Designing a minibinder against a Phaeosphaeriaceae BTB domain-containing protein

A tyrosine sits on a loop of the target, offering a binder both an aromatic ring to lean on and a hydroxyl group for hydrogen bonding. The target is a BTB domain-containing protein from Phaeosphaeriaceae, and the sequence here may be just one domain of it. The binder is a minibinder of 86 residues. All structures and binding outcomes below are computed predictions, and none comes from an experiment.

Target sequence: MSPESRRPSAAAKGGSLVVVQVGSEHVEYAVHKALLMEQSEYFERALGGPWKEAEEGMVRLDDVDCGIFEIFVDWLYTNTLPEDQSAWDDSGHERGSAKGTERTMIKVCALAHRLLATNFGRAVTYEVVRCFINENGEAPPYYDTIIFAFEILPPTSPILQLLVDLHCLRYCSEHDSQDKSEFQLRSRLPHEFLVRTMLRYSKLIKGSPIRVLEACDYHEHGSAQEREECQG

Starting design: GEEERVSVRIEKFYEDEERGEYIVEVEIWITRIKDGVLSRDVKRLRMRISREDYEELRRRFGELNNEEKLEIVRRLIREGRVVEVL

Predicted starting complex, target first:
């Protein structure tokens, strides 16, 4: 892939814009067609064929939150993810909430899968893995996050296994026995999460304790060479 | 031997408009290993923070490591900023 094809200035040449209508309020975003098609197989197929969307110059994502789509658009034009906490807030949670932040991170991962946006997905996954491993200290993931992630992410997502592994390494009874809301969520934990947790604990009991997770085990690398380069 | 590790998770931070204050709520995890036996305690604190601290937390999403968060919490405790033990 040429570096020039990933620059916003390259997309501006020729100037074709498409409208992406997002969310239940039908907010419209005018985005350069070339950027969408280059970075997302979903948009490549929707806009590159003889479909209604290509003829209209419009694609509808009514079930995607505007804030989540904005993170994708910002990335298309800047190749970076937002640094300000407000971009990671979730509309259903208080501003600055860790639960809200975790939920937004999961939603962005889900959007990347939905749009088949491989480069965006790798960037988001890298940041999400970093946040869960490095930022949470000794705390396990919130149960709300686990429940949500297992609902909306594909079963093969490395994020699901990361949540299982973090829970196994960091959980202690004080986590949910002293937190009424977490305690009430025990019964809602997904069956698949519990099965994976059981299997992981079995390995930990029989092997050396795993005290530190390797972030690269949860990245989306395309080859062993790419993994080795990521580890540095 | 004995080992103690302390870590912090920032649960949330916000402006309390009713009081005109900025608040952070944290979980402090204390892990002790004594004679091979691991135990953990968690403490939850609500603390007043300055506008400058609030803006720093907002700006540095995902950039604060455990040592940086712990230093912030230790400073806030030293300055008498704890409003409530949750």
């Amino acid at each position: 892939m040429s570096p020039e094809s990933r620059r916003p200035s390259a997309a501006a040449k020729g100037g074709s814009l498409v409208v992406v209508q997002v969310g239940s309020e039908h907010v419209e975003y005018a985005v350069h067609k070339a950027l969408l098609m280059e970075q997302s197989e979903y948009f490549e197929r929707a806009l590159g064929g003889p479909w209604k969307e290509a003829e209209e110059g419009m694609v509808r994502l009514d079930d995607v939150d505007c804030g989540i789509f904005e993170i994708f658009v910002d990335w298309l034009y800047t190749n970076t993810l937002p640094e300000d906490q407000s971009a990671w807030d979730d509309s259903g949670h208080e501003r600055g909430s860790a639960k809200g932040t975790e939920r937004t991170m999961i939603k962005v991962c889900a959007l990347a899968h939905r749009l088949l946006a491989t480069n965006f997905g790798r960037a988001v996954t890298y940041e999400v893995v970093r946040c869960f491993i490095n930022e949470n200290g000794e705390a396990p993931p919130y149960y709300d996050t686990i429940i949500f992630a297992f609902e909306i992410l594909p079963p093969t997502s490395p994020i699901l296994q990361l949540l299982v592994d973090l829970h196994c390494l960091r959980y202690c009874s004080e986590h949910d026995s002293q937190d009424k809301s977490e305690f009430q969520l025990r019964s809602r934990l997904p069956h698949e999460f519990l099965v994976r947790t059981m299997l992981r604990y079995s390995k930990l009991i029989k092997g050396s304790p795993i005290r530190v997770l390797e972030a690269c085990d949860y990245h989306e690398h395309g080859s062993a060479q790419e993994r080795e380069e990521c580890q540095g | 031997g004995e080992e103690e590790r302390v870590s912090v998770r920032i649960e949330k931070f916000y402006e309390d408009e009713e009081r005109g204050e900025y608040i952070v709520e944290v979980e402090i995890w204390i892990t002790r290993i004594k004679d091979g036996v691991l135990s953990r305690d968690v403490k939850r604190l609500r603390m007043r923070i300055s506008r400058e601290d609030y803006e720093e937390l907002r700006r540095r999403f995902g950039e604060l490591n455990n040592e940086e968060k712990l230093e912030i919490v230790r400073r806030l405790i030293r300055e008498g900023r704890v409003v409530e033990v949750l």

That tyrosine is the target's Y142, and in the starting model it hydrogen bonds with binder residues R9 and E27. The binder's first strand runs along the target's loops, where binder E11 and F13 make backbone hydrogen bonds with target A98 and G96, respectively. Much of the surrounding site is acidic: binder R5 and R40 form salt bridges with target E138, binder K12 with target E94, and binder R44 with target D179. The binder's first helix lies against the target near Q85 and W88. Each variant is made from the best design so far and compared with it.

1. Problem: What does E15R, a charge reversal on the binder's first strand, do to the complex? Solution: It is predicted to stabilize the complex. Neither the glutamate nor the arginine keeps a steady contact with the target, but the pose shifts. Binder R9 gains a salt bridge with target E102 and rests against target A98, while binder E27 settles against target Y142. Among the losses is the salt bridge from binder K12 to target E94. A more positive binder may suit this acidic site, though no direct contact explains the gain. E15R is carried forward.

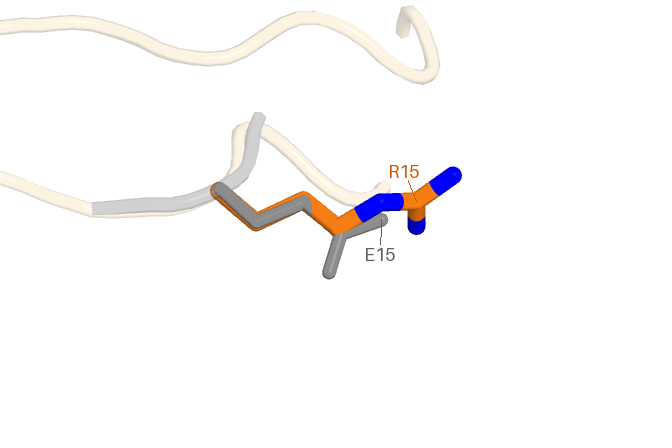
E15R, with the old binder laid onto the new pose, the old side chain in gray and the new one in orange; target residues, blue in close-ups, are too distant to appear here. These views use one predicted model apiece and draw its polar contacts as dashes; a bond that most other predictions lack is treated as absent in the text.

2. Problem: On the binder's third strand, R40M exchanges arginine for a long, uncharged side chain. How does it fare? Solution: The mutation is predicted to destabilize the complex severely. Binder R40 donates a hydrogen bond to the backbone of target L169 and lies against target R170 and C172. With methionine, the binder cannot be placed reliably on the target. Methionine has no side-chain donor and no charge, so the arginine's polar tip is probably what is missed. R40 stays.

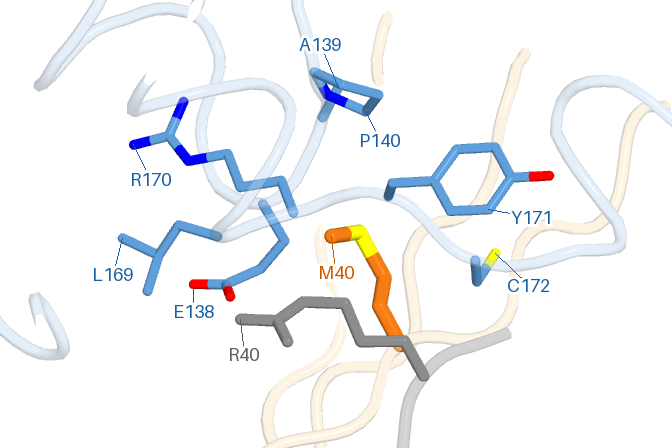
R40M laid onto the earlier design's pose, with target residues including E138, L169, R170 and C172.

3. Problem: What follows from E63D, which shortens an acidic side chain in the binder's first helix? Solution: A large destabilization is predicted, and the variant has no trustworthy pose. Binder E63 touches target D84 despite their shared negative charge. Aspartate might have less freedom to turn its charge away while keeping that contact, but the contacts do not fully explain so large a loss. The binder keeps E63.

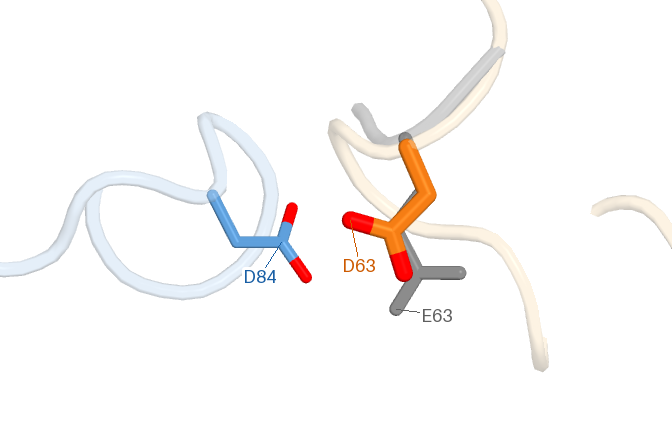
E63D superimposed on the earlier design's pose, beside target D84.

4. Problem: Threonine is common in strands. What happens with E11T, on the binder's first strand? Solution: This variant is predicted to destabilize the complex strongly, leaving the binder's placement uncertain. Binder E11 meets target A98 through a hydrogen bond between backbones, which threonine could in principle make too, so that contact alone offers no explanation. The cause may be the lost negative charge or the branching close to the backbone. The mutation is dropped.

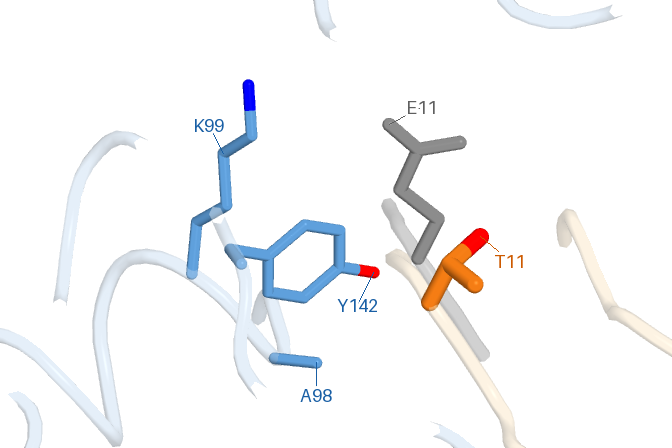
E11T with target A98, K99 and Y142.

5. Problem: R9Y puts an aromatic ring on the same binder strand. Which way does the prediction move? Solution: It moves sharply toward a less stable complex. Binder R9 lies against target A98, A139 and Y142, forms a salt bridge with target E102, and hydrogen bonds to target Y142 and the backbone of target P140. The tyrosine variant finds no reliable pose. A rigid, neutral ring presumably cannot replace a flexible side chain whose charged end donates hydrogen bonds in several directions. R9 remains.

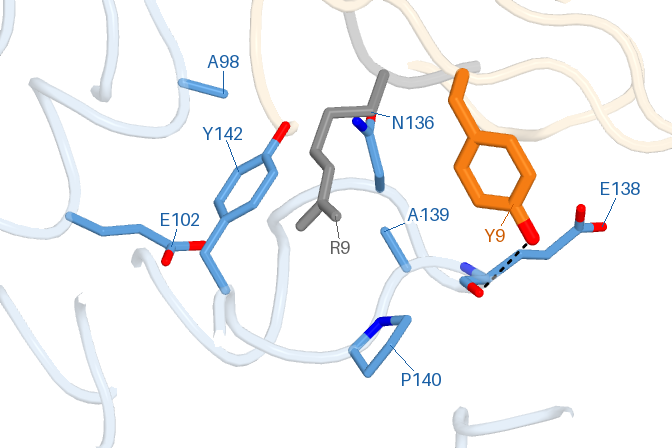
R9Y among target residues including A98, E102, P140 and Y142.

6. Problem: And what of R9N, a small polar residue at that binder position? Solution: It too is predicted to destabilize the complex greatly, again without a dependable pose. Asparagine can donate hydrogen bonds, but it is neutral and probably too short to span target E102, P140 and Y142 as arginine does. Together, the two substitutions suggest that this position needs some combination of reach, flexibility and positive charge. The best design so far still carries only E15R.

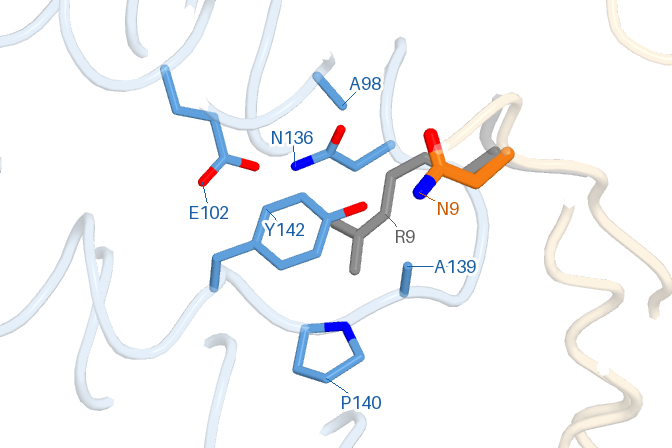
R9N laid onto the earlier design's pose, with target residues including E102, A139, P140 and Y142.

7. Problem: In the binder's first helix, F61Q trades a ring for an amide. What is the result? Solution: The trade is predicted to destabilize the complex. Binder F61 rests on target G96 and S97, and its backbone hydrogen bonds to target S86. Glutamine still touches target G96 and bonds to its backbone, but gives up the other contacts, and binder F13 loses its own backbone bond to that glycine. The glutamine may therefore be competing with the binder's strand for the same partner. F61Q is set aside.

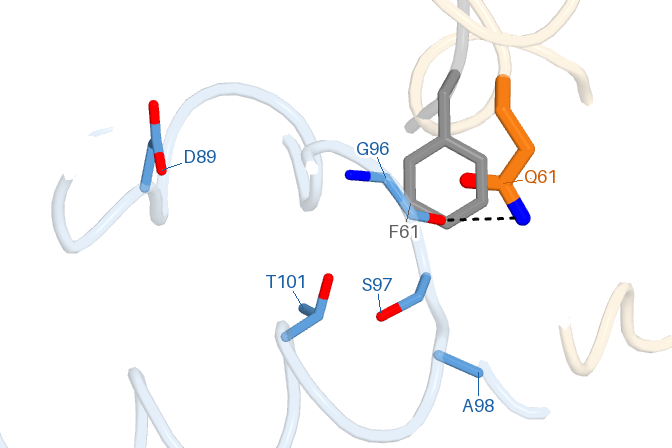
F61Q with target D89, G96, S97, A98 and T101.

8. Problem: How does the complex respond to F61R, a positive charge at the same binder position? Solution: Arginine is predicted to stabilize it. The phenylalanine's contacts with target S86, G96 and S97 disappear, and binder R61 has no steady partner in the shifted pose. Elsewhere, binder K12 recovers its salt bridge with target E94, and binder R40 its hydrogen bond to the backbone of target R170. Binder R9 leaves target A98 and E102 and meets target N136. The ring appears dispensable, and the benefit may come from the new pose or from added positive charge near an acidic surface. The best design so far becomes E15R/F61R.

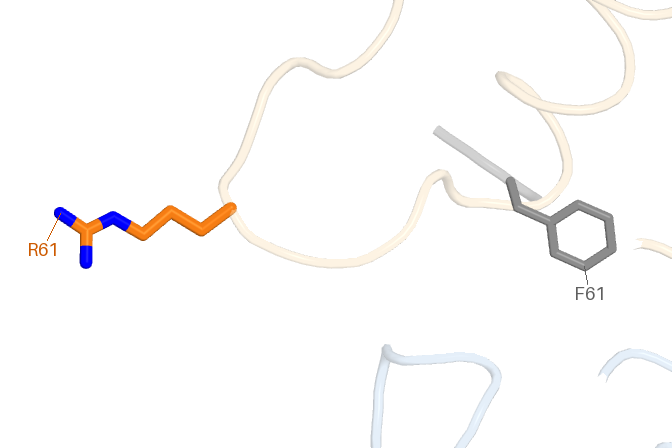
F61R, with the old binder laid onto the new pose and no target residue near enough to be drawn.

9. Problem: K12D turns a base into an acid on the binder's first strand. What should we expect? Solution: The complex is predicted to be destabilized. Binder K12 pairs with target E94, whereas aspartate pairs with target R95 and touches target S97. The pose moves, and although some contacts form, binder R9 loses a hydrogen bond to target N136 and binder E63 loses its bond to the backbone of target Q85. The replacement salt bridge seems not to repay the rearrangement that comes with it. K12 is retained.

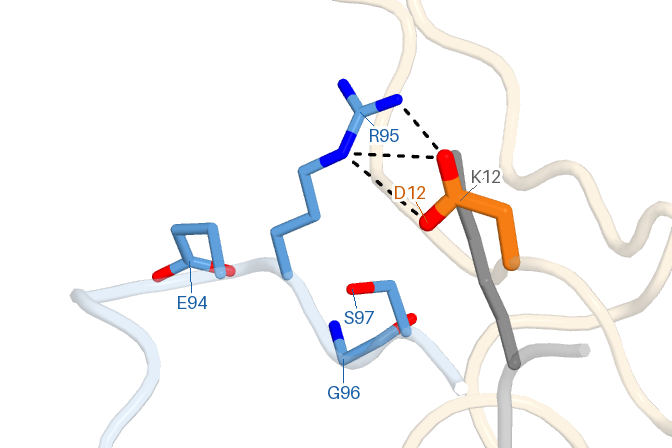
K12D beside target E94, R95, G96 and S97.

10. Problem: What happens when G62I replaces a glycine in the binder's first helix with a bulky hydrophobic residue? Solution: The mutation is predicted to stabilize the complex. Glycine only grazes target D84, while isoleucine, in a shifted pose, nestles against target W88 and M105. Covering these nonpolar side chains is a likely source of the gain. Binder R5, K12 and F13 also pick up packing against target E138, S97 and Q85, respectively, as binder E63 loses contacts with target D84 and Q85. E15R/F61R/G62I goes forward.

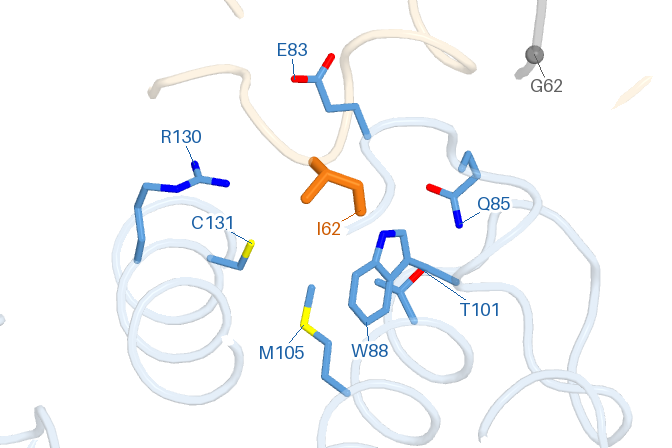
G62I, with the old binder laid onto the new pose, among target residues including Q85, W88, M105 and R130.

11. Problem: N65S places a smaller polar residue in a binder loop. Does it matter? Solution: Yes, serine is predicted to stabilize the complex. The asparagine has no lasting target contact, and the serine merely brushes target N134. Meanwhile, binder R58 loses its salt bridge with target D84, and like charges draw closer, with binder R5 and R40 near target R170 and binder E63 near target E127. These contacts do not account for the improvement. The best design so far is now E15R/F61R/G62I/N65S.

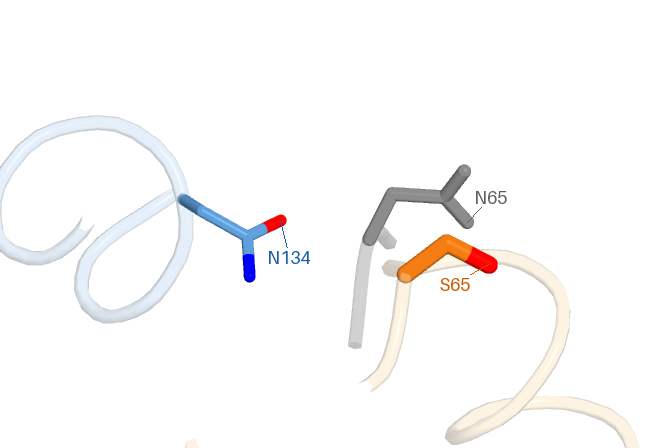
N65S next to target N134.

12. Problem: Back on the binder's first strand, what does the shorter acid of E11D do? Solution: Predicted stability is essentially unchanged. Aspartate preserves the backbone hydrogen bond with target A98 and adds a bond to target Y142, but binder E27 loses its bond to that tyrosine, so the changes may cancel. Set beside E11T, this suggests that negative charge or the lack of a branch next to the backbone matters more here than length. With no clear gain, E11 stays.

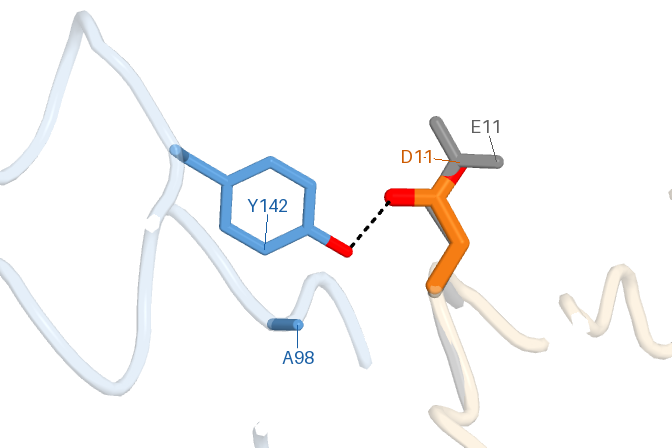
E11D with target A98 and Y142.

13. Problem: R5E reverses a charge near the start of the binder's first strand. How does this variant compare? Solution: The reversal is predicted to destabilize the complex. Binder R5 lies along target E138 and forms a salt bridge with it, although it is also near the positive target R170. Glutamate makes only glancing contact with target E138. Losing the ion pair and setting acid beside acid probably outweighs any relief from repulsion by the target's arginine. The binder keeps R5.

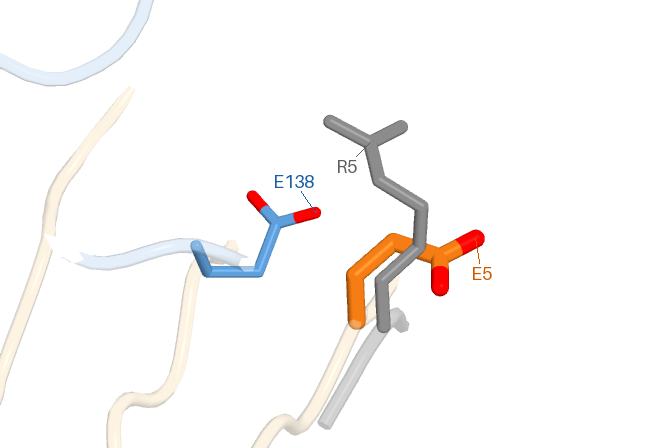
R5E beside target E138.

14. Problem: What is the effect of S65V, which puts a nonpolar, branched residue in the binder's loop? Solution: Valine is predicted to destabilize the complex. Like serine, it scarcely reaches target N134. Binder K69 gains a hydrogen bond to the backbone of target E135, and binder R5 and R40 no longer sit close to the charge of target R170, so the contacts leave the loss unexplained. Since serine does better than both asparagine and valine, the loop may prefer a very small polar residue. S65 is kept.

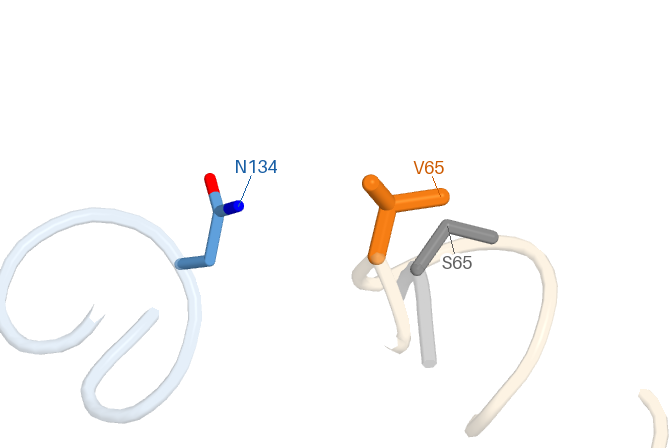
S65V next to target N134.

15. Problem: On the binder's second strand, E27M swaps an acid for a flexible hydrophobic side chain. What follows? Solution: The prediction is a strongly destabilized complex. Binder E27 hydrogen bonds to target Y142, whereas methionine leans on target H175. Binder R5 and S7 lose packing against target E138 and G137, respectively, although binder S7 and R9 gain other contacts. Removing a carboxylate beside the tyrosine plausibly contributes. E11D also loses the E27 bond, at no clear cost, but there the acid remains and the aspartate bonds to the tyrosine instead. E27M is not adopted.

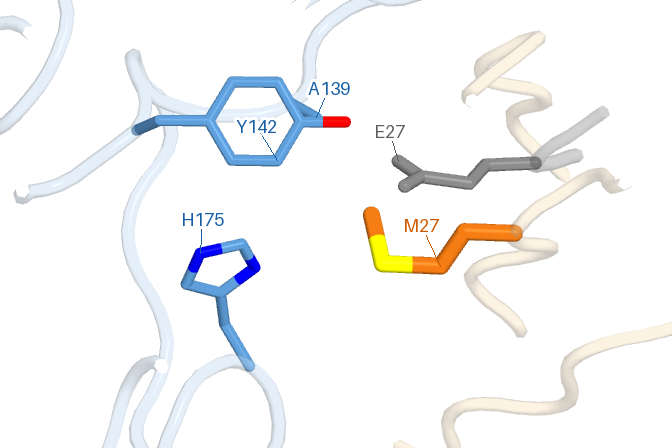
E27M with target A139, Y142 and H175.

The best design overall is E15R/F61R/G62I/N65S. It is predicted to form a far more stable complex than the starting design, and its interface is modelled with confidence.

Final design: GEEERVSVRIEKFYRDEERGEYIVEVEIWITRIKDGVLSRDVKRLRMRISREDYEELRRRRIELSNEEKLEIVRRLIREGRVVEVL

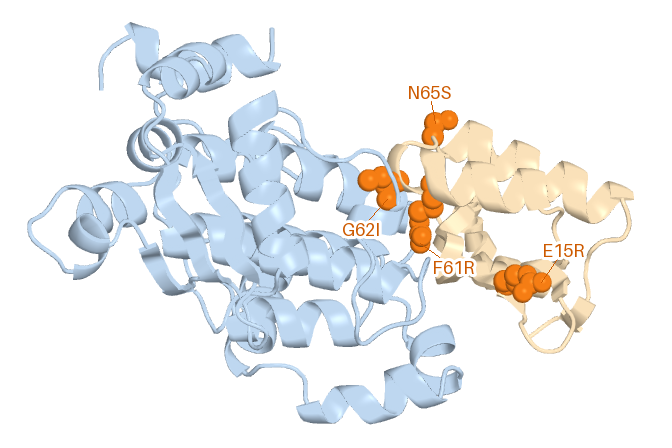
The whole final complex, with the target in pale blue, the binder in pale orange and the side chains of E15R/F61R/G62I/N65S as orange spheres.

What, then, does this target want from a binder? The predictions favor long, positive side chains on the binder's strands: R9 against target P140 and Y142, R40 against target L169, R170 and C172, R5 paired with target E138, and K12 paired with target E94. Arginine is also favored at binder positions 15 and 61. Neither has a steady contact when introduced, though in the final model R61 forms a salt bridge with target E135 and hydrogen bonds to target Q85 and the backbone of target G96. Binder position 62 is predicted to benefit from a hydrophobic side chain that reaches target W88 and M105, and position 65 from a small serine.

The predictions also favor keeping certain binder acids: glutamate at 27 beside target Y142, either glutamate or aspartate at 11, where the backbone pairs with target A98, and glutamate over aspartate at 63, which ends up in a salt bridge with target R130. They argue most strongly against tyrosine or asparagine at binder position 9, methionine at 27 or 40, threonine at 11 and aspartate at 63. Less severely, they disfavor acids at binder positions 5 and 12, glutamine at 61 and valine at 65.